The target was a Cdc6 C-terminal domain-containing protein from a Candidatus Lokiarchaeota archaeon.

Target sequence: MPLQAQLTLLAIYLMSKYSNENFITSGDIYDIHLELTKKLTGVKELTKRRISDYINELTLAGIITANTRSMGHYGRTKIITLDVDIKLIERTLSQIKRFKMSDILNHKPIILQNNKVKVRNNVFKKLL

Starting nanobody, numbered sequentially along its chain: QVQLVESGGGLVQPGGSLRLSCAASRSIAGVFYTGWYRQAPGKERESVASHLTGRPPKYADSVKGRFTISRDNAKNTVYLQMNSLKPEDTAVYYCTTASPSEPENSWGQGTQVTVSS

Modelled complex:
């Protein structure tokens, strides 16, 4: 699995671990990708299209289900749910040697720290 | 597939209030998206209220401050509270939901709202 696919899976893992909701959006994954590019050395920022391609690969691998839905003023968005136990994902991510995964697997997404208002729509608030 | 039935439409005077209800045929506890659309004669259908669970609702500019989307999971019902109604709000109103267990959004058949003297 390429590093950027592993980091996309990591974004899905962190949302699943810390979110109180039963779903994840492709926008959430992109926002966490941006957080990870700031936190991890040598990680290039991907486009939303490239993130969507990795989401499709993880779907084909049977790890997630991803469906595009029209959500009114939120637009068309992929909705992601896990098809495997989150502990399997955690074990897989723990084998990444390039980074200190013990810290990274416990990174609470910044988009969840102030999740009661509209502030998460502005990527610049994540210059965290 | 969940079935949605809207009710609470009718004739109301300008400045009045109306509460639309959208009853679901089964539990909406897992529903992550609820929305209200409207379609006036001769116009395209437009989104008026959207709510993605865990986030603030979004509204069309024409209804901000007057309309409020909400839900009651115990009653399996989605609501649209419509205050300070104007003749321009006259339309058929449609409820929609999305859940992870269904491949497509569910839609109601609509309820007519008429704002007129």
């Amino acid at each position: 699995m390429p590093l950027q696919a592993q980091l996309t899976l990591l974004a899905i893992y962190l949302m699943s671990k810390y979110s109180n909701e039963n779903f994840i959006t492709s926008g959430d994954i992109y926002d966490i990708h941006l957080e990870l590019t700031k936190k991890l050395t040598g990680v290039k920022e991907l486009t939303k299209r490239r993130i969507s391609d990795y989401i499709n690969e993880l779907t084909l691998a049977g790890i997630i289900t991803a469906n595009t839905r029209s959500m009114g003023h939120y637009g068309r968005t992929k909705i992601i749910t896990l098809d495997v136990d989150i502990k399997l994902i955690e074990r897989t991510l723990s084998q990444i040697k390039r980074f200190k995964m013990s810290d990274i697997l416990n990174h609470k997404p910044i988009i969840l720290q102030n999740n009661k208002v509209k502030v998460r729509n502005n990527v610049f608030k994540k210059l965290l | 597939q969940v079935q949605l039935v809207e009710s609470g439409g009718g004739l109301v005077q300008p400045g009045g209030s109306l509460r639309l209800s959208c009853a679901a045929s089964r539990s909406i506890a897992g529903v992550f998206y609820t929305g209200w659309y409207r379609q006036a004669p001769g116009k395209e259908r437009e989104s008026v209220a959207s709510h993605l669970t865990g986030r603030p609702p979004k509204y069309a500019d024409s209804v901000k401050g007057r309309f409020t989307i909400s839900r009651d999971n115990a009653k399996n019902t989605v609501y649209l509270q419509m205050n300070s109604l104007k003749p321009e709000d006259t339309a058929v109103y449609y409820c929609t939901t999305a859940s992870p267990s269904e491949p497509e959004n569910s839609w109601g058949q609509g309820t007519q709202v008429t704002v007129s003297s």

Every structure and outcome here came from computational prediction, and none was measured in a laboratory.

## Mutant 1: G30S/F32Y/Y33W/E102K

The starting nanobody was the first reference, the best design so far. In CDR1, Gly30 hydrogen-bonded to target Asn22, Phe32 lay against target Phe23, Met71 and Ile79, and Tyr33 contacted target Met71 and Gly72. The backbone of Glu102, in CDR3, bonded to target Arg69.

The variant was predicted to bind the target worse. Ser30 lost the Asn22 bond and Trp33 traded Gly72 for other contacts, while Tyr32 added a bond to Arg69 and Lys102 kept one. No single substitution could be blamed.

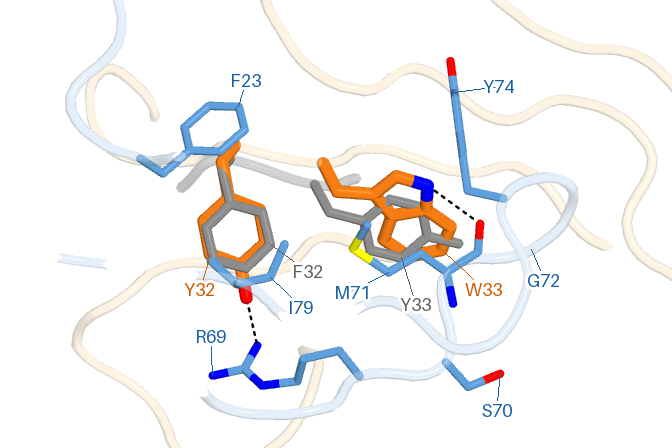
F32Y and Y33W near target Phe23, Arg69, Met71 and Gly72, with old side chains gray, new ones orange and target residues blue. Each close-up shows one of several predicted models, with close polar atoms joined by dashes; the description keeps to bonds found in a majority of the models.

## Mutant 2: A29S/L52F/R55H/P56R

CDR1's Ala29 had no steady contact. In CDR2, Leu52 nestled against target Phe23, Met71 and Tyr74, Arg55 formed a salt bridge with target Asp28, and Pro56 met target Tyr74, Val117 and Lys118.

These substitutions seemed to hurt predicted binding badly. No reliable placement emerged, perhaps because so much of CDR2's contact surface changed at once.

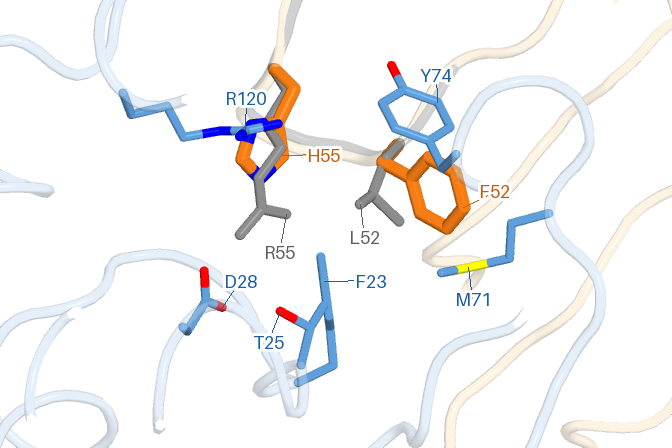
L52F and R55H laid onto the reference pose, near target Phe23, Asp28, Met71 and Tyr74.

## Mutant 3: L52G

Besides its nonpolar contacts, the binder's Leu52 made a backbone hydrogen bond to target Tyr74.

Following L52G, predicted binding was greatly reduced, and the model could not settle on a pose. Glycine probably left a gap against the hydrophobic patch and loosened the loop.

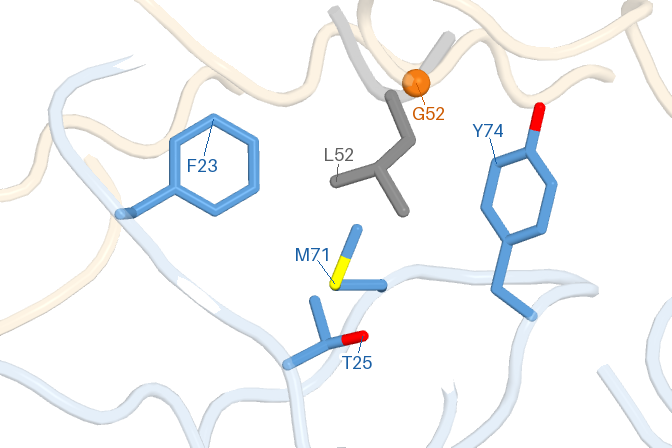
L52G beside target Phe23, Thr25, Met71 and Tyr74.

## Mutant 4: L52I/R55Y

This pair replaced the same leucine and the arginine that paired with target Asp28.

The variant was predicted to bind far worse, with no trustworthy pose. Isoleucine branches closer to the backbone than leucine, and tyrosine cannot form a salt bridge, so either could have been responsible.

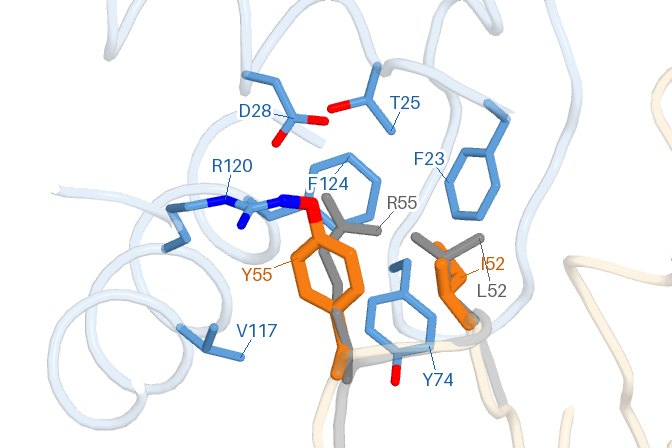
L52I and R55Y near target Phe23, Asp28 and Tyr74.

## Mutant 5: P100L

Pro100, in CDR3, only grazed target Asn22.

P100L appeared to help predicted binding, and this mutant became the reference. Leu100 reached target Thr81, probably supplying nonpolar contact that proline was too compact to make. Elsewhere, binder Arg55 gained a salt bridge to target Asp31 and binder Ser47 met target Gly72, although Gly30 lost its bond to Asn22.

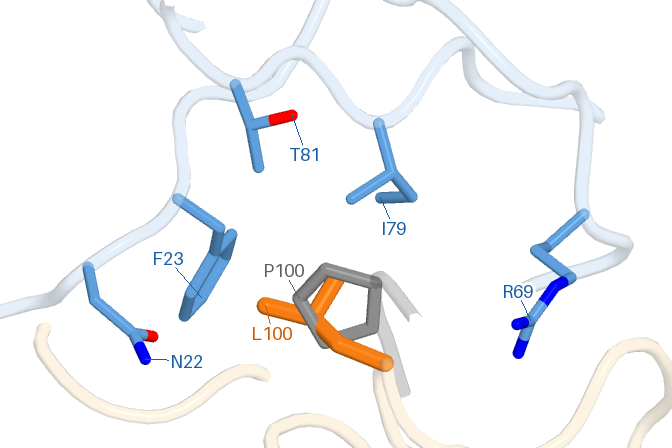
P100L among target Asn22, Phe23, Ile79 and Thr81.

## Mutant 6: L100G

The binder's new Leu100 rested against target Thr81, on a strand.

Following L100G, modelled binding was reduced. Gly100 made no steady contact and the pose shifted, suggesting that the leucine side chain itself had been useful.

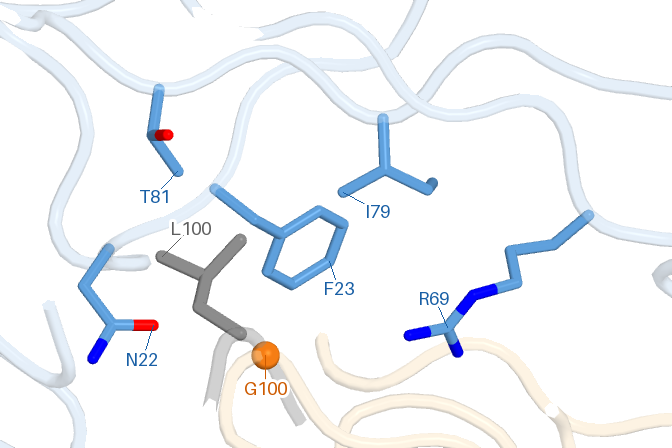
L100G near target Asn22, Phe23 and Thr81.

## Mutant 7: F32L/S50E/H51N/T53L

Binder Phe32 covered target Phe23, Met71 and Ile79. In CDR2, Ser50 bonded to the backbone of target His73 and touched target Tyr74, His51 brushed Tyr74, and Thr53 hydrogen-bonded to target Glu21.

The variant was expected to bind far worse and had no convincing pose. Crowding by Glu50 or loss of the threonine hydroxyl were possible causes, but neither was isolated.

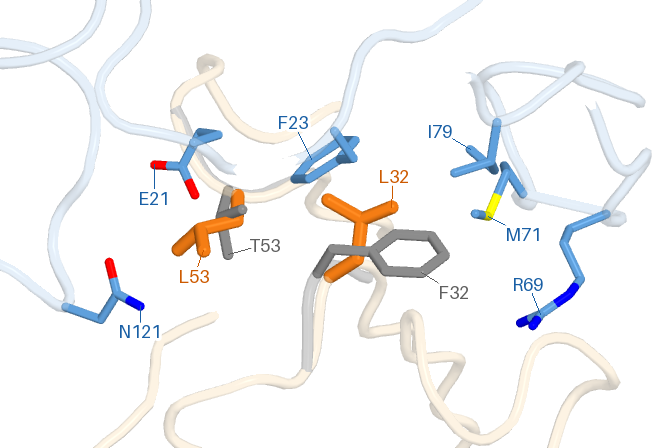
F32L and T53L laid onto the reference pose, near target Glu21, Phe23, Met71 and Ile79.

## Mutant 8: Y33K

Binder Tyr33 leaned on target Met71 and hydrogen-bonded to the backbone of target Gly72.

Y33K seemed to damage predicted binding severely, leaving the placement uncertain. A flexible, charged lysine was probably a poor partner for methionine. Tryptophan had retained that contact in mutant 1, consistent with a preference for a ring.

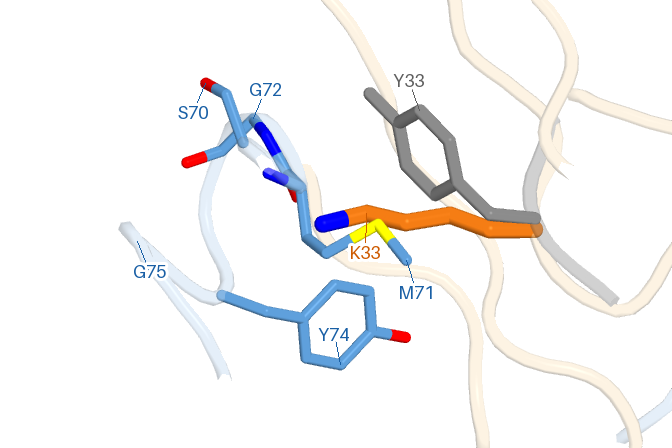
Y33K laid onto the reference pose, beside target Met71, Gly72 and Tyr74.

## Mutant 9: L100Y

Binder Leu100, the contact with target Thr81, was exchanged for an aromatic residue.

Following L100Y, predicted binding fell. Tyr100 merely skimmed target Asn22, and binder Arg55 lost target Asp31 while gaining target Phe23. With proline, glycine and tyrosine all behind leucine, the site seemed to suit a medium-sized aliphatic side chain.

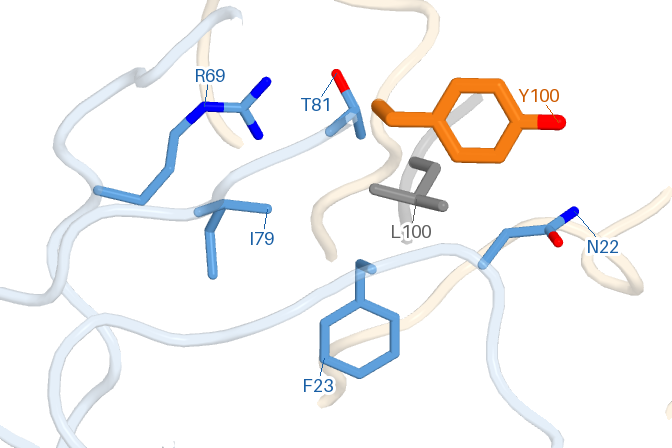
L100Y near target Asn22, Phe23 and Thr81.

## Mutant 10: L52G

This substitution was repeated on the Leu100 reference, where binder Leu52 touched target Met71 and Tyr74.

The variant was predicted to bind far worse, again without a dependable pose. The gain in CDR3 apparently could not compensate for losing this CDR2 side chain.

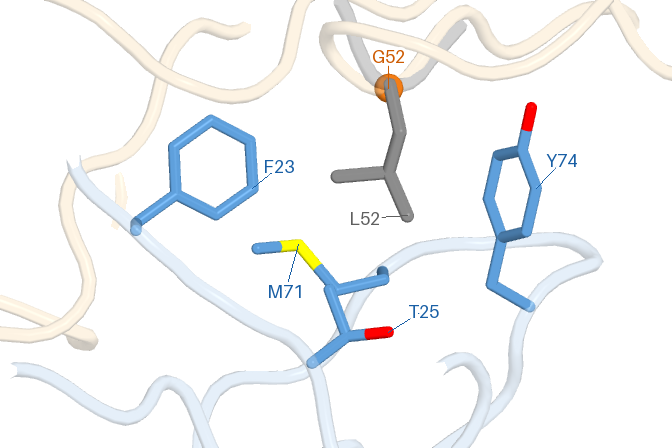
L52G laid onto the reference pose, beside target Met71 and Tyr74.

## Mutant 11: S50Y

Binder Ser50 sat against target Tyr74 and bonded to the backbone of target His73.

S50Y looked very harmful to predicted binding, and no clear pose was found. Serine's short reach implied a tight space, which probably could not hold a tyrosine ring.

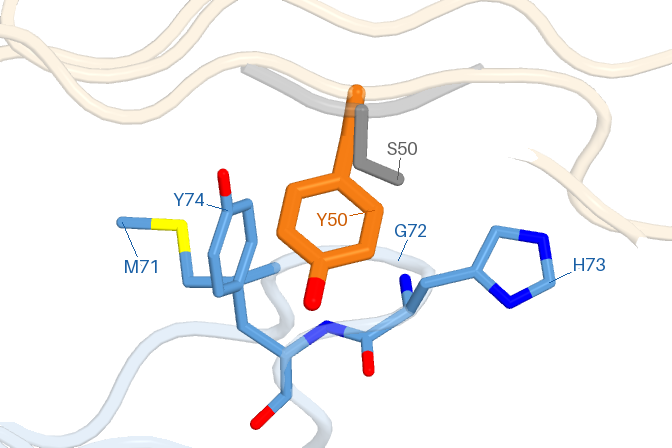
S50Y laid onto the reference pose, beside target His73 and Tyr74.

## Mutant 12: G54L/Y59W

In CDR2, the backbone of Gly54 bonded to target Asn115, and Tyr59 lightly touched target His73.

Following G54L/Y59W, predicted binding was enhanced, and the pair entered the reference. Leu54 lay against target Glu21, while Trp59 remained marginal. Binder Arg55 added contacts with target Gly27 and Tyr74, and binder Leu100 with target Asn22. The gain may have come from a better-seated CDR2, though neither substitution was tested alone.

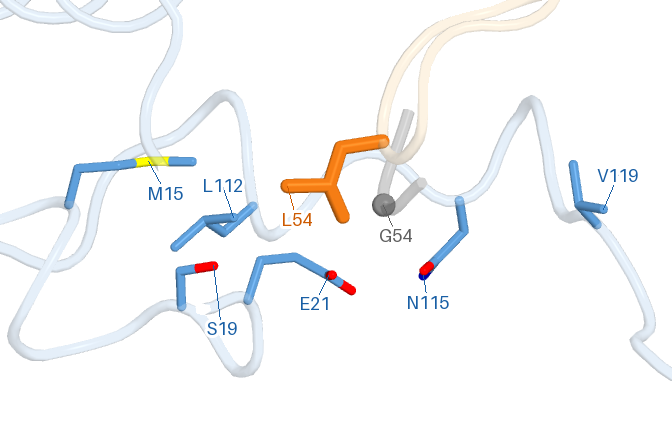
G54L near target Glu21, Leu112 and Asn115.

## Mutant 13: P57N

Pro57, in CDR2, made only slight contact with target Tyr74.

The P57N variant was computed to bind far worse and could not be placed with confidence. So small a contact did not explain this. Proline restricts the backbone, and it may have held the loop in shape for its neighbors.

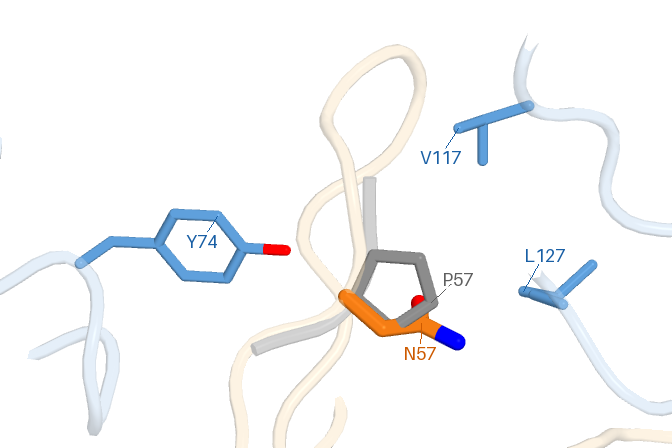
P57N laid onto the reference pose, near target Tyr74, Val117 and Leu127.

## Mutant 14: G30R/F32R/R55H/S99A

Binder Gly30 had no steady partner, and Phe32 still covered target Phe23, Met71 and Ile79. Arg55 engaged target Gly27, Asp28, Asp31 and Tyr74, and the backbone of CDR3's Ser99 bonded to target Arg69.

This set appeared to improve predicted binding and became the reference. In a shifted pose, Arg32 formed salt bridges with target Glu21 and Asp28, lay along Phe23 and bonded to its backbone. His55 hydrogen-bonded to Asp28 and Asp31, Ala99 kept the Arg69 bond, and Arg30 was peripheral. Binder Leu54 now met target Leu112.

Arginine plausibly suited this acidic patch by combining a positive tip with a nonpolar stem, but the credit belonged to the group. R55H had also occurred in mutant 2, so its effect could not be read from either combination.

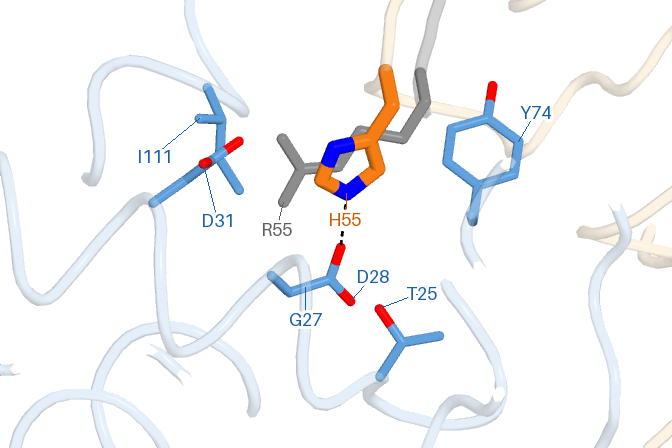
R55H beside target Gly27, Asp28 and Asp31.

## Mutant 15: R32F/W59Y

Both binder positions reverted to their starting residues. Arg32 had bridged target Glu21 and Asp28, while Trp59 had only brushed target His73.

Following R32F/W59Y, predicted binding dropped sharply. The pose shifted, Phe32 returned to target Phe23, Met71 and Ile79, and binder His55 lost target Gly27 and Asp31. Tyr59 stayed marginal, making the missing salt bridges the likelier cause, although an indirect role for tryptophan remained possible.

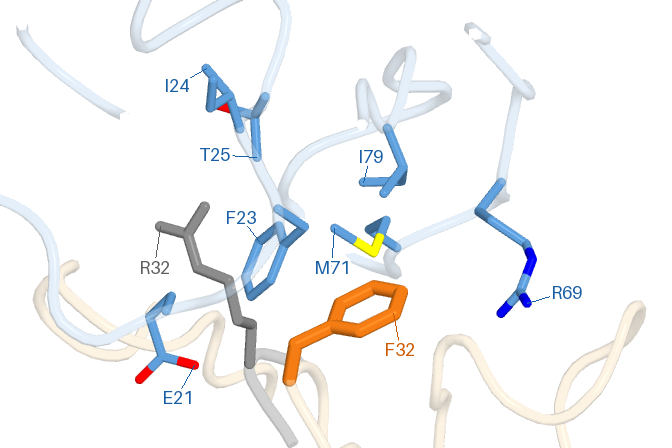
R32F among target Glu21, Phe23, Met71 and Ile79.

## Mutant 16: H51V

Binder His51 lay at the fringe of target Tyr74.

The H51V variant was predicted to bind about as well, and the reference stood. Val51 touched target Phe124, and binder Ser50 gained a backbone bond to Tyr74. These additions brought no clear benefit, suggesting a position with some tolerance.

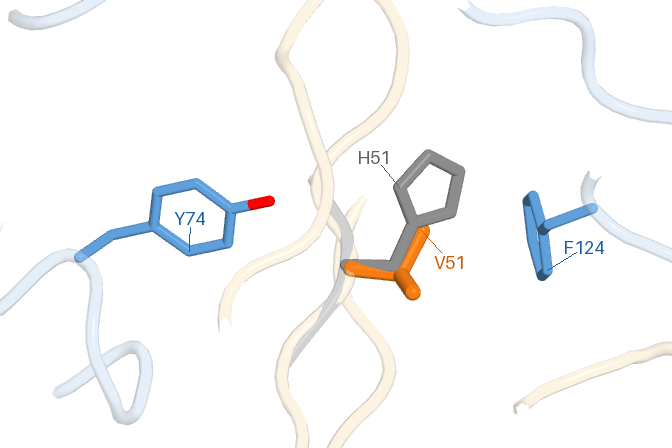
H51V near target Tyr74 and Phe124.

## Mutant 17: P57L/L100S

Binder Pro57 skimmed target Tyr74, and Leu100 rested on target Phe23 and Thr81.

The pair seemed to hurt predicted binding greatly. The nanobody adopted a different pose, with Leu57 making no steady contact and Ser100 hardly reaching Thr81. Both positions had been sensitive individually, so both substitutions may have contributed.

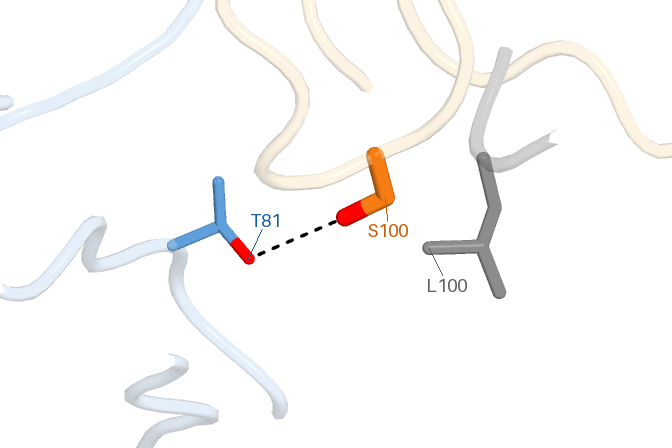
L100S near target Thr81, with the old binder laid onto the new pose.

## Mutant 18: R30H/R32F/W59Y/L100P

Binder Arg30 grazed target Asn20 and Asn22, and Trp59 grazed target His73. Arg32 paired with target Glu21 and Asp28, and Leu100 touched target Phe23 and Thr81.

Following these substitutions, modelled binding was greatly reduced. In a shifted pose, His30 had no steady partner, Phe32 could not replace the salt bridges, Tyr59 stayed peripheral and Pro100 lost Thr81. Binder His55 again lost target Asp31. The result echoed mutant 15 without separating the causes.

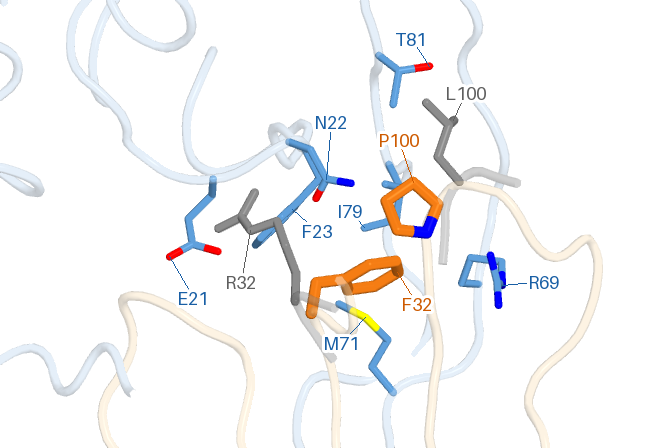
R32F and L100P near target Glu21, Phe23, Met71 and Thr81.

## What the predictions favored

The best design was mutant 14, carrying G30R/F32R/G54L/R55H/Y59W/S99A/L100 relative to the start, the leucine at 100 having come from P100L. It had a confidently modelled interface and was predicted to bind far better than the starting nanobody.

Final sequence: QVQLVESGGGLVQPGGSLRLSCAASRSIARVRYTGWYRQAPGKERESVASHLTLHPPKWADSVKGRFTISRDNAKNTVYLQMNSLKPEDTAVYYCTTAALSEPENSWGQGTQVTVSS

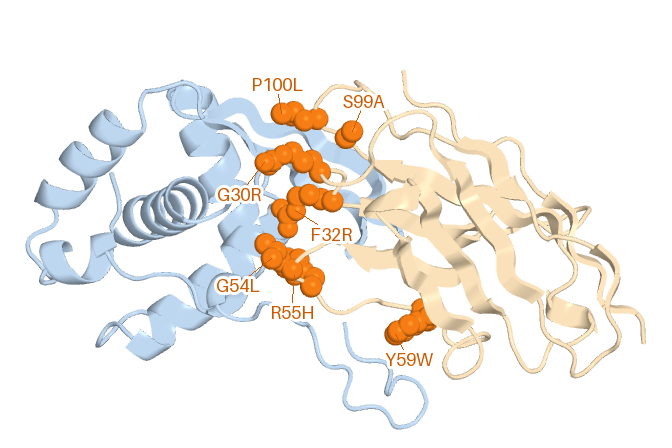
The final complex, with the target pale blue, the binder pale orange and side chains that differ from the start as orange spheres.

The interface centered on the target's stretch from Arg69 to Tyr74. Here the predictions favored tyrosine at binder position 33, a small hydrogen-bonding serine at 50 and leucine at 52. Framework Tyr37, Ser47 and Ala60 bonded to target Gly72 or His73, while CDR3 held target Arg69 through its backbone and Ser70 through Asn105. The framework contacts were never varied.

Beside this core, the target's acidic Glu21, Asp28 and Asp31 appeared to suit positive charge and hydrogen-bond donors, supplied by Arg32 and His55. Leucine at 100 was favored against target Phe23 and Thr81. Leu54, against target Leu112, and Trp59 were supported only in combination, as were Arg32 and His55.

The predictions argued against lysine at 33, a bulky ring at 50, glycine at 52, glycine, proline or tyrosine at 100, and reverting 32 and 59 together. They also favored keeping Pro57, which seemed to matter despite scarcely touching the target.